# Side-chain swaps in a nanobody directed at a Paenibacillaceae peptidase A2 domain

The surface covered by the binder was a patch of strands and loops on a peptidase A2 domain-containing protein from Paenibacillaceae. It combined aliphatic and aromatic side chains with polar groups and exposed backbone. The binder was a nanobody of 122 residues.

Target sequence: MRIQIQNGLPIVSMTLKQDQKSIHLTNVLFDTGCAATVFDTDLLSRIGIQIDFMNGKAKRMYGIGGTSEICYEQIIPNLKIDTIQFTSFPIQLGSIQEPYGFDGILGIDFMLRAKLKADFESLQIFYSS

Starting nanobody: QVQLQESGGGLVQAGGSLRLSCAVSGSILEIIVTGWYRQAPGKQREFVASININGRTNYRDSVKGRFTISRDNAKNTVYLQMNSLKPEDTAVYYCNAKKVNLGRGFTVTDYWGQGTQVTVSS

Residues were numbered sequentially along each chain, without an antibody numbering scheme. Initially, the binder's CDR1 loop met target Asn7, Leu9, Tyr100 and Phe102, CDR2 reached Gln6, Asn7, Glu98 and Asp103, and CDR3 extended from Leu9 and Tyr100 to Gly33, Met61 and Ile64.

Each candidate was built on the best design so far, termed the parent, and all swaps were in the binder. Every structure, gain, loss and unchanged result was computed rather than measured.

## p.Glu30Arg/p.Gly105Asn

In terms of predicted binding, p.Glu30Arg/p.Gly105Asn was neither a gain nor a loss, and the parent was retained. Glu30 in CDR1 and Gly105 in CDR3 had formed backbone hydrogen bonds with target Asn7 and Gly33, respectively. The candidate could not be placed reliably, so its tolerance of a charge reversal and an added side chain went unexplained.

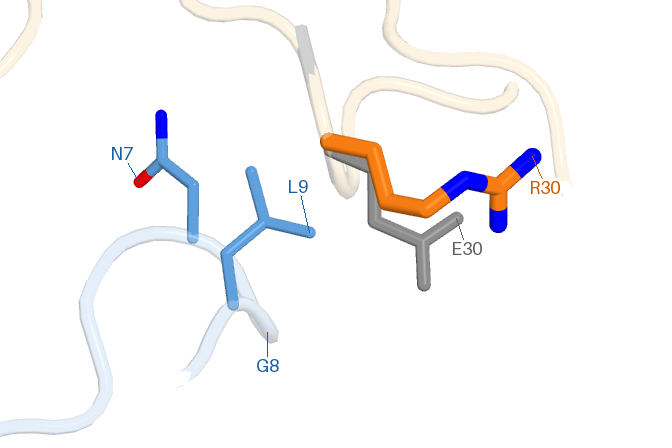
The p.Glu30Arg swap beside target Asn7, Gly8 and Leu9, with the old side chain gray, the new one orange and target residues blue. Each close-up shows one of several predicted models, with close polar atoms joined by dashes; some don't hold up in repeat predictions, and the text doesn't count them.

## p.Glu30Val/p.Arg56Glu

Predicted binding with p.Glu30Val/p.Arg56Glu worsened, and the pair was discarded. Glu30 had rested on target Leu9, while Arg56 in CDR2 had formed a salt bridge with target Asp103. A glutamate might have been repelled there, but without a dependable pose neither swap could be singled out.

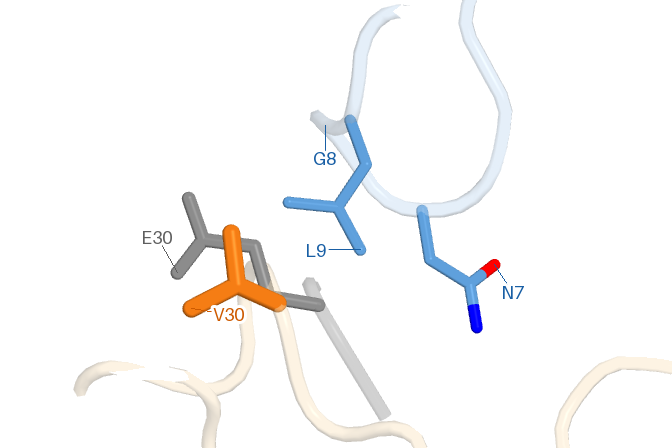
The p.Glu30Val swap with target Asn7, Gly8 and Leu9.

## p.Glu30His/p.Val100Tyr

With p.Glu30His/p.Val100Tyr on the binder, predicted binding rose, and this candidate became the parent. His30 kept the contacts with target Asn7 and Leu9 and added a hydrogen bond to the backbone of Gly8. In CDR3, Val100 had touched only target Leu9, whereas tyrosine also reached Leu29 and Phe102 and hydrogen-bonded to Asp31. Binder Phe106 meanwhile lost contact with target Leu29. Both new rings plausibly suited a nonpolar patch with polar edges, although their contributions could not be separated.

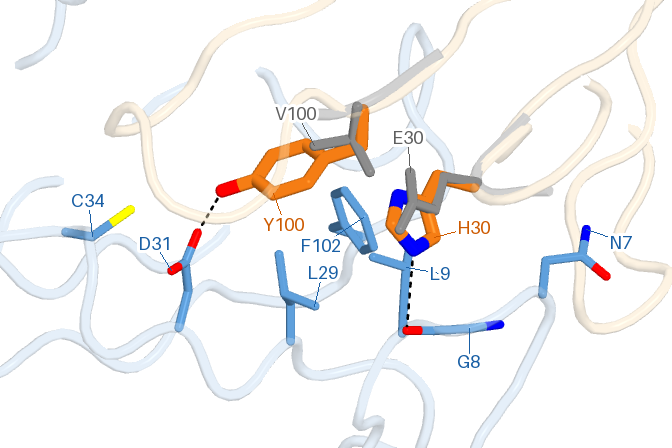
The p.Val100Tyr and p.Glu30His swaps with target Asn7, Gly8, Leu9, Leu29, Asp31 and Phe102.

## p.Tyr100His/p.Gly105Ile

With p.Tyr100His/p.Gly105Ile in place, the binder was predicted to underperform the parent by a wide margin, and both swaps were dropped. The first altered the ring bonded to target Asp31, and the second put a branched side chain where the CDR3 backbone met target Gly33. Either could have disturbed the loop, and no trustworthy pose emerged to distinguish them.

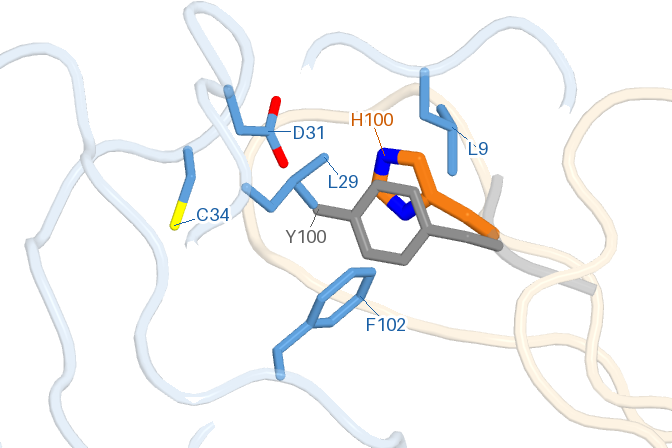
The p.Tyr100His swap with target Leu9, Leu29, Asp31 and Phe102.

## p.Gly103Ala

The p.Gly103Ala mutant preserved predicted binding, and the parent stood. This CDR3 glycine had only grazed target Asp31 and Gly33. Alanine made no persistent contact, although neighbouring binder Arg104 came to lie against target Ile64. The position appeared peripheral enough to accept a methyl group.

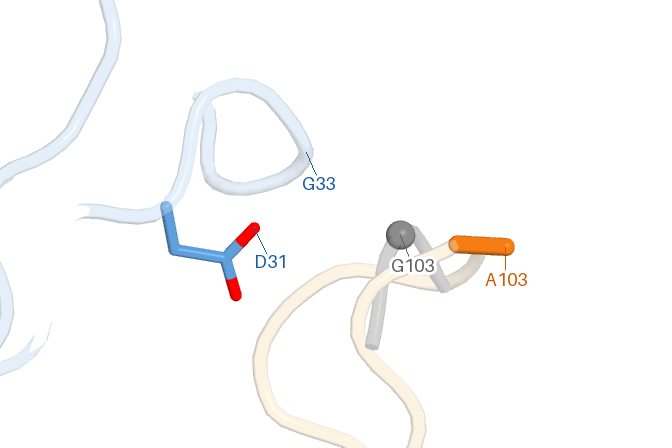
The p.Gly103Ala swap with target Asp31 and Gly33.

## p.Asn52Tyr

The p.Asn52Tyr change seemed to help predicted binding and was carried forward. Asn52 in CDR2 had contacted only target Gly101. Tyrosine lay along target Glu98, Tyr100 and Gly101 and hydrogen-bonded to the Glu98 backbone, while binder Leu29 gained contact with target Gly8. A long aromatic side chain with a polar tip probably suited this loop because it could both cover the surface and reach exposed backbone.

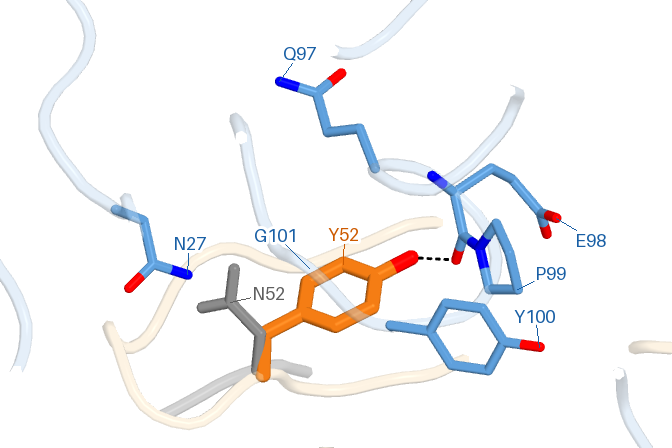
The p.Asn52Tyr swap with the target loop from Gln97 to Gly101.

## p.Asn58Tyr

In terms of modelled binding, p.Asn58Tyr was level with the parent and was not adopted. Asn58, on the CDR2 side of the interface, had brushed target Glu98. Tyrosine made fuller contact, but resting a ring against this charged residue apparently added little.

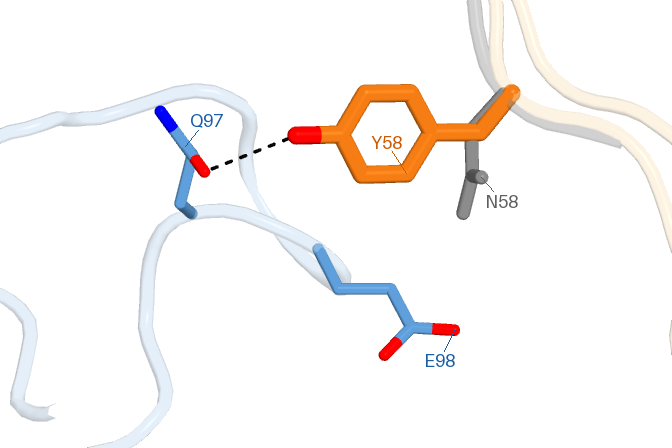
The p.Asn58Tyr swap with target Gln97 and Glu98.

## p.Asn58Lys

Predicted binding with p.Asn58Lys held, leaving the parent unchanged. Lysine also leaned on target Glu98 more than asparagine had, but no salt bridge appeared despite the complementary charges. Together, the two single swaps suggested a permissive position at the rim.

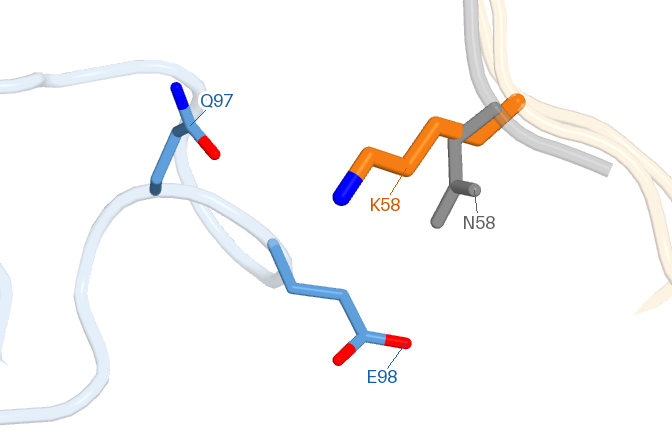
The p.Asn58Lys swap with target Gln97 and Glu98.

## p.Ile32Leu/p.Asn58Val

For p.Ile32Leu/p.Asn58Val, computed binding was down against the parent, and the candidate was set aside. Leucine in CDR1 retained the contacts of Ile32 with target Tyr100 and Phe102, but adjacent binder Val33 lost its contact with that tyrosine. Val58 fell away from target Glu98, and binder Asn54 gained a hydrogen bond to target Asn27. Altered branching at position 32 may have shifted CDR1, though a cost from Val58 could not be excluded.

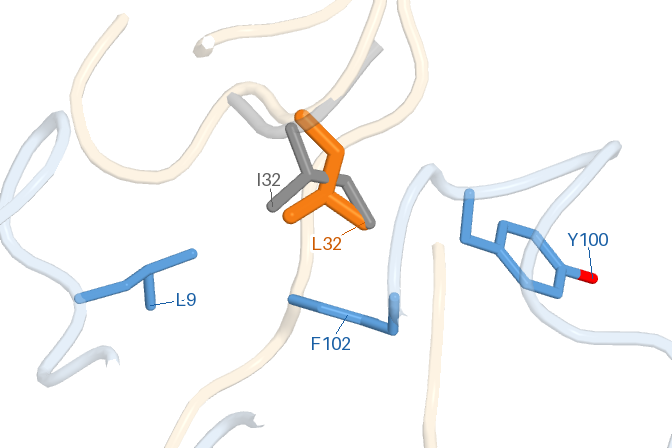
The p.Ile32Leu swap with target Leu9, Tyr100 and Phe102.

## p.Tyr100His

With p.Tyr100His alone in place, the binder was predicted to match the parent, which was kept. Histidine retained the hydrogen bond to target Asp31 and the contact with Leu9, but no longer reached Leu29 or Phe102. Binder Phe106 took up contact with both, perhaps compensating, while binder His30 lost its bond to target Gly8. This tolerance pointed to Ile105 as the likelier cause of the earlier paired loss, although the parent had since changed.

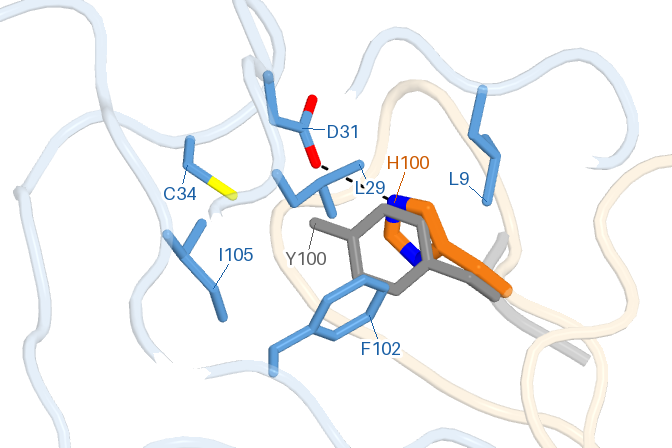
The p.Tyr100His swap with target Leu9, Leu29, Asp31 and Phe102.

## p.Leu102Gly

Predicted target binding was preserved in the p.Leu102Gly mutant, which was not taken further. Leu102 in CDR3 had lain against target Leu9 and Asp31, and glycine kept neither contact. Target Phe102 gained contact with binder Ile53 and Phe106 but lost it with binder Tyr100. The leucine appeared dispensable, possibly because other residues already covered Leu9.

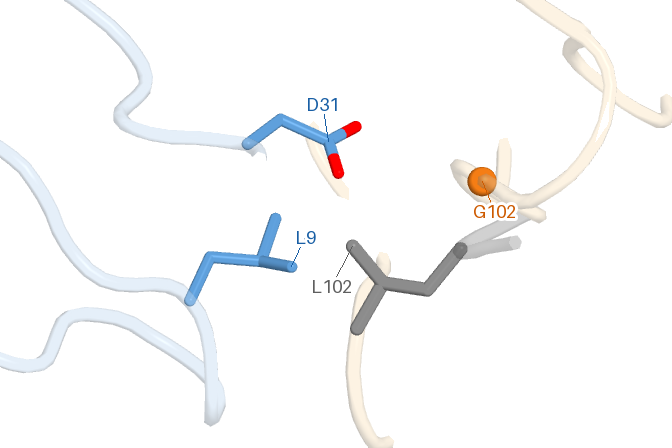
The p.Leu102Gly swap with target Leu9 and Asp31.

## p.Tyr100Phe

The p.Tyr100Phe change seemed to hurt predicted binding, so tyrosine was retained. Without the hydroxyl, the ring still met target Leu29 and Phe102 but lost Leu9 and the hydrogen bond to Asp31. Binder Leu29 and Lys98 also lost contact with target Asn7 and Tyr100, respectively, while binder Phe106 gained target Ile96. Since histidine had kept the Asp31 bond and been tolerated, a polar group seemed more important here than ring size.

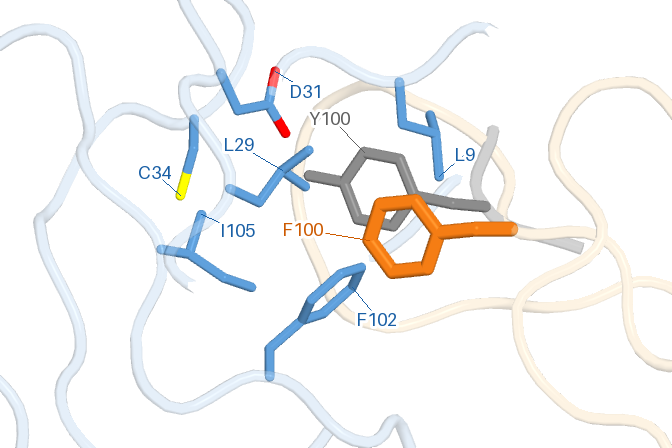
The p.Tyr100Phe swap with target Leu9, Leu29, Asp31 and Phe102.

## p.His30Leu/p.Tyr52Arg

In terms of predicted binding, p.His30Leu/p.Tyr52Arg was a large step backward, and the parent remained. The pair removed the rings that had hydrogen-bonded to the backbones of target Gly8 and Glu98. Leucine has no polar side-chain group, and flexible arginine may have replaced tyrosine poorly, but the pose was too uncertain to test either explanation.

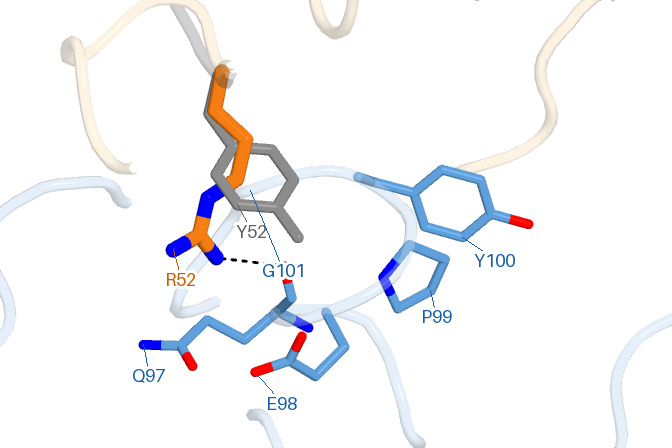
The p.Tyr52Arg swap with the target loop from Gln97 to Gly101.

## p.His30Asn/p.Tyr52Asn

Modelled binding with p.His30Asn/p.Tyr52Asn worsened sharply, and neither swap was kept. Asn30 maintained the backbone bond with target Asn7 and the contact with Leu9 but lost Gly8. Asn52 again touched only target Gly101, giving up Glu98 and Tyr100. Reversing the earlier gain at position 52 probably explained part of the decline, while the share due to Asn30 remained unresolved.

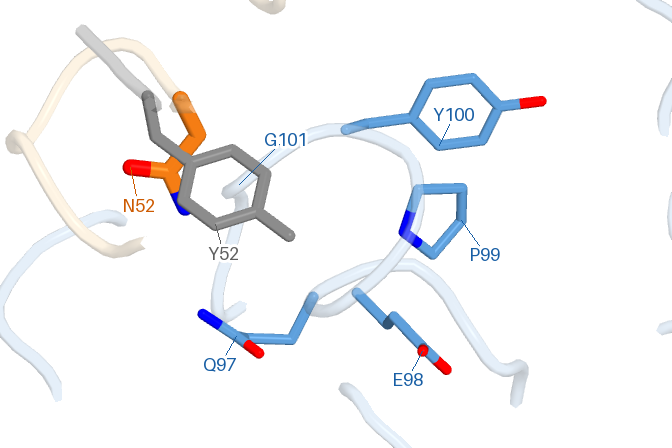
The p.Tyr52Asn swap with the target loop from Gln97 to Gly101.

## p.Tyr52Leu/p.Tyr100Phe

With p.Tyr52Leu/p.Tyr100Phe on the binder, predicted binding fell far below that of the parent, which again stayed. Neither replacement could supply the side-chain hydrogen bonds that the tyrosines had made to target Glu98 and Asp31. No reliable pose was obtained, but the drop exceeded that of p.Tyr100Phe alone, suggesting an additional cost from Leu52.

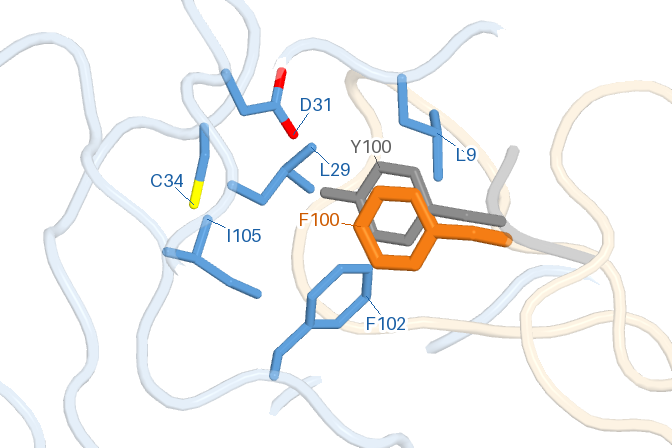
The p.Tyr100Phe swap with target Leu9, Leu29, Asp31 and Phe102.

## p.Ile32Trp/p.Arg56His

With p.Ile32Trp/p.Arg56His in place, the binder was predicted to underperform the parent severely, and the pair was rejected. Ile32 had fitted against target Tyr100 and Phe102, while Arg56 in this parent lay against target Gln97. Tryptophan may have been too bulky for the aromatic patch, although the complex was not modelled with confidence and neither swap was tested alone.

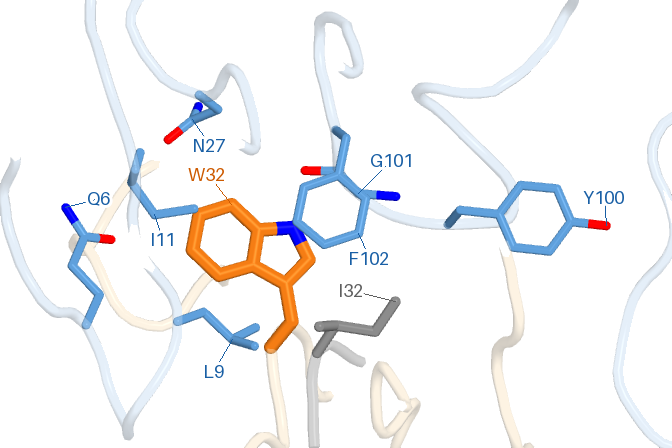
The p.Ile32Trp swap with target Leu9, Tyr100 and Phe102.

## p.Ile53Met/p.Arg56Ser

The p.Ile53Met/p.Arg56Ser mutant showed enhanced predicted binding and became the parent. Ile53 in CDR2 had contacted target Gln6 and Asn7, and methionine extended further to Leu9, Ile11 and Phe102. Ser56 gave up the contact with target Gln97. Binder Asn54 gained a hydrogen bond to target Asn27, and binder Phe106 met target Phe102. The flexible methionine plausibly filled a hydrophobic recess, but shortening residue 56 may also have contributed.

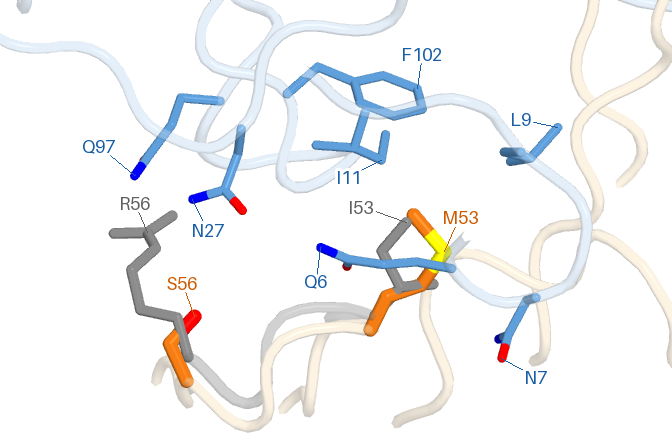
The p.Ile53Met and p.Arg56Ser swaps with target Gln6, Asn7, Leu9, Ile11, Gln97 and Phe102.

## p.His30Gly/p.Phe106Asn

The p.His30Gly/p.Phe106Asn change seemed to hurt predicted binding and was not retained. Gly30 kept only the backbone bond with target Asn7. In CDR3, Phe106 had nestled among target Met61, Tyr100, Phe102 and Ile105, whereas asparagine touched just Cys34 and Met61. Binder Leu102 gained contact with target Pro10 and Asp31, but binder Asn54 lost its bond to target Asn27. The reduced coverage at either swapped position could have accounted for the decline.

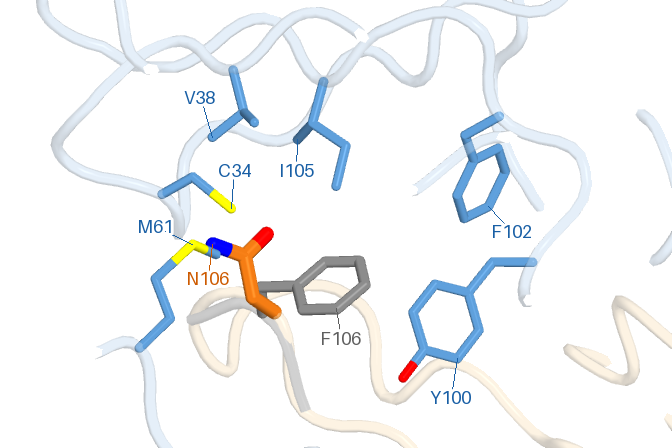
The p.Phe106Asn swap with target Cys34, Met61, Tyr100, Phe102 and Ile105.

## The resulting design and the preferences of the target

The best design carried p.Glu30His/p.Asn52Tyr/p.Ile53Met/p.Arg56Ser/p.Val100Tyr. It was predicted to bind far better than the starting nanobody, with moderate confidence in the modelled interface.

Final nanobody: QVQLQESGGGLVQAGGSLRLSCAVSGSILHIIVTGWYRQAPGKQREFVASIYMNGSTNYRDSVKGRFTISRDNAKNTVYLQMNSLKPEDTAVYYCNAKKYNLGRGFTVTDYWGQGTQVTVSS

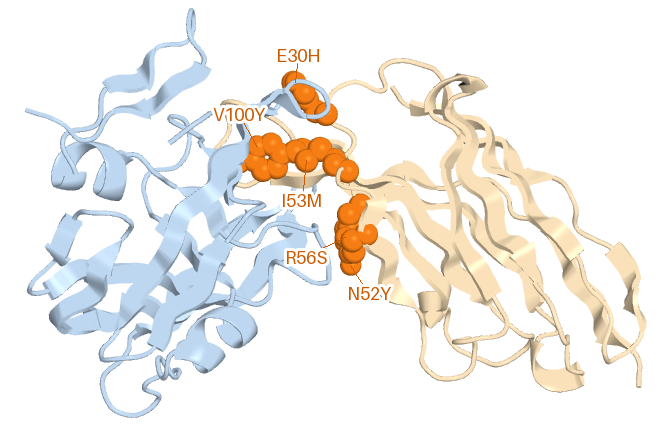
The final complex, with the target pale blue, the binder pale orange and side chains that differ from the start shown as orange spheres.

The predictions favored nonpolar coverage of target Leu9, Tyr100 and Phe102, combined with hydrogen bonds around that patch. The clearest preferences were for tyrosine at binder position 52, reaching the target Glu98 backbone, and for a hydrogen-bonding ring at binder position 100, tyrosine or histidine, facing target Asp31.

Evidence from paired swaps, and therefore less certain, favored histidine at binder position 30, isoleucine at 32, methionine at 53 alongside serine at 56, and phenylalanine at 106 within the target's hydrophobic cluster. Backbone hydrogen bonds from binder His30, Gly105 and Val108 to target Asn7, Gly33 and Ile64 also supported the final interface. Binder positions 58, 102 and 103 tolerated the single swaps tried without predicted gain.

The predictions argued against removing the polar group at binder position 100 or replacing Tyr52. More tentatively, they disfavored tryptophan at 32, isoleucine at 105 and a small polar residue at 106.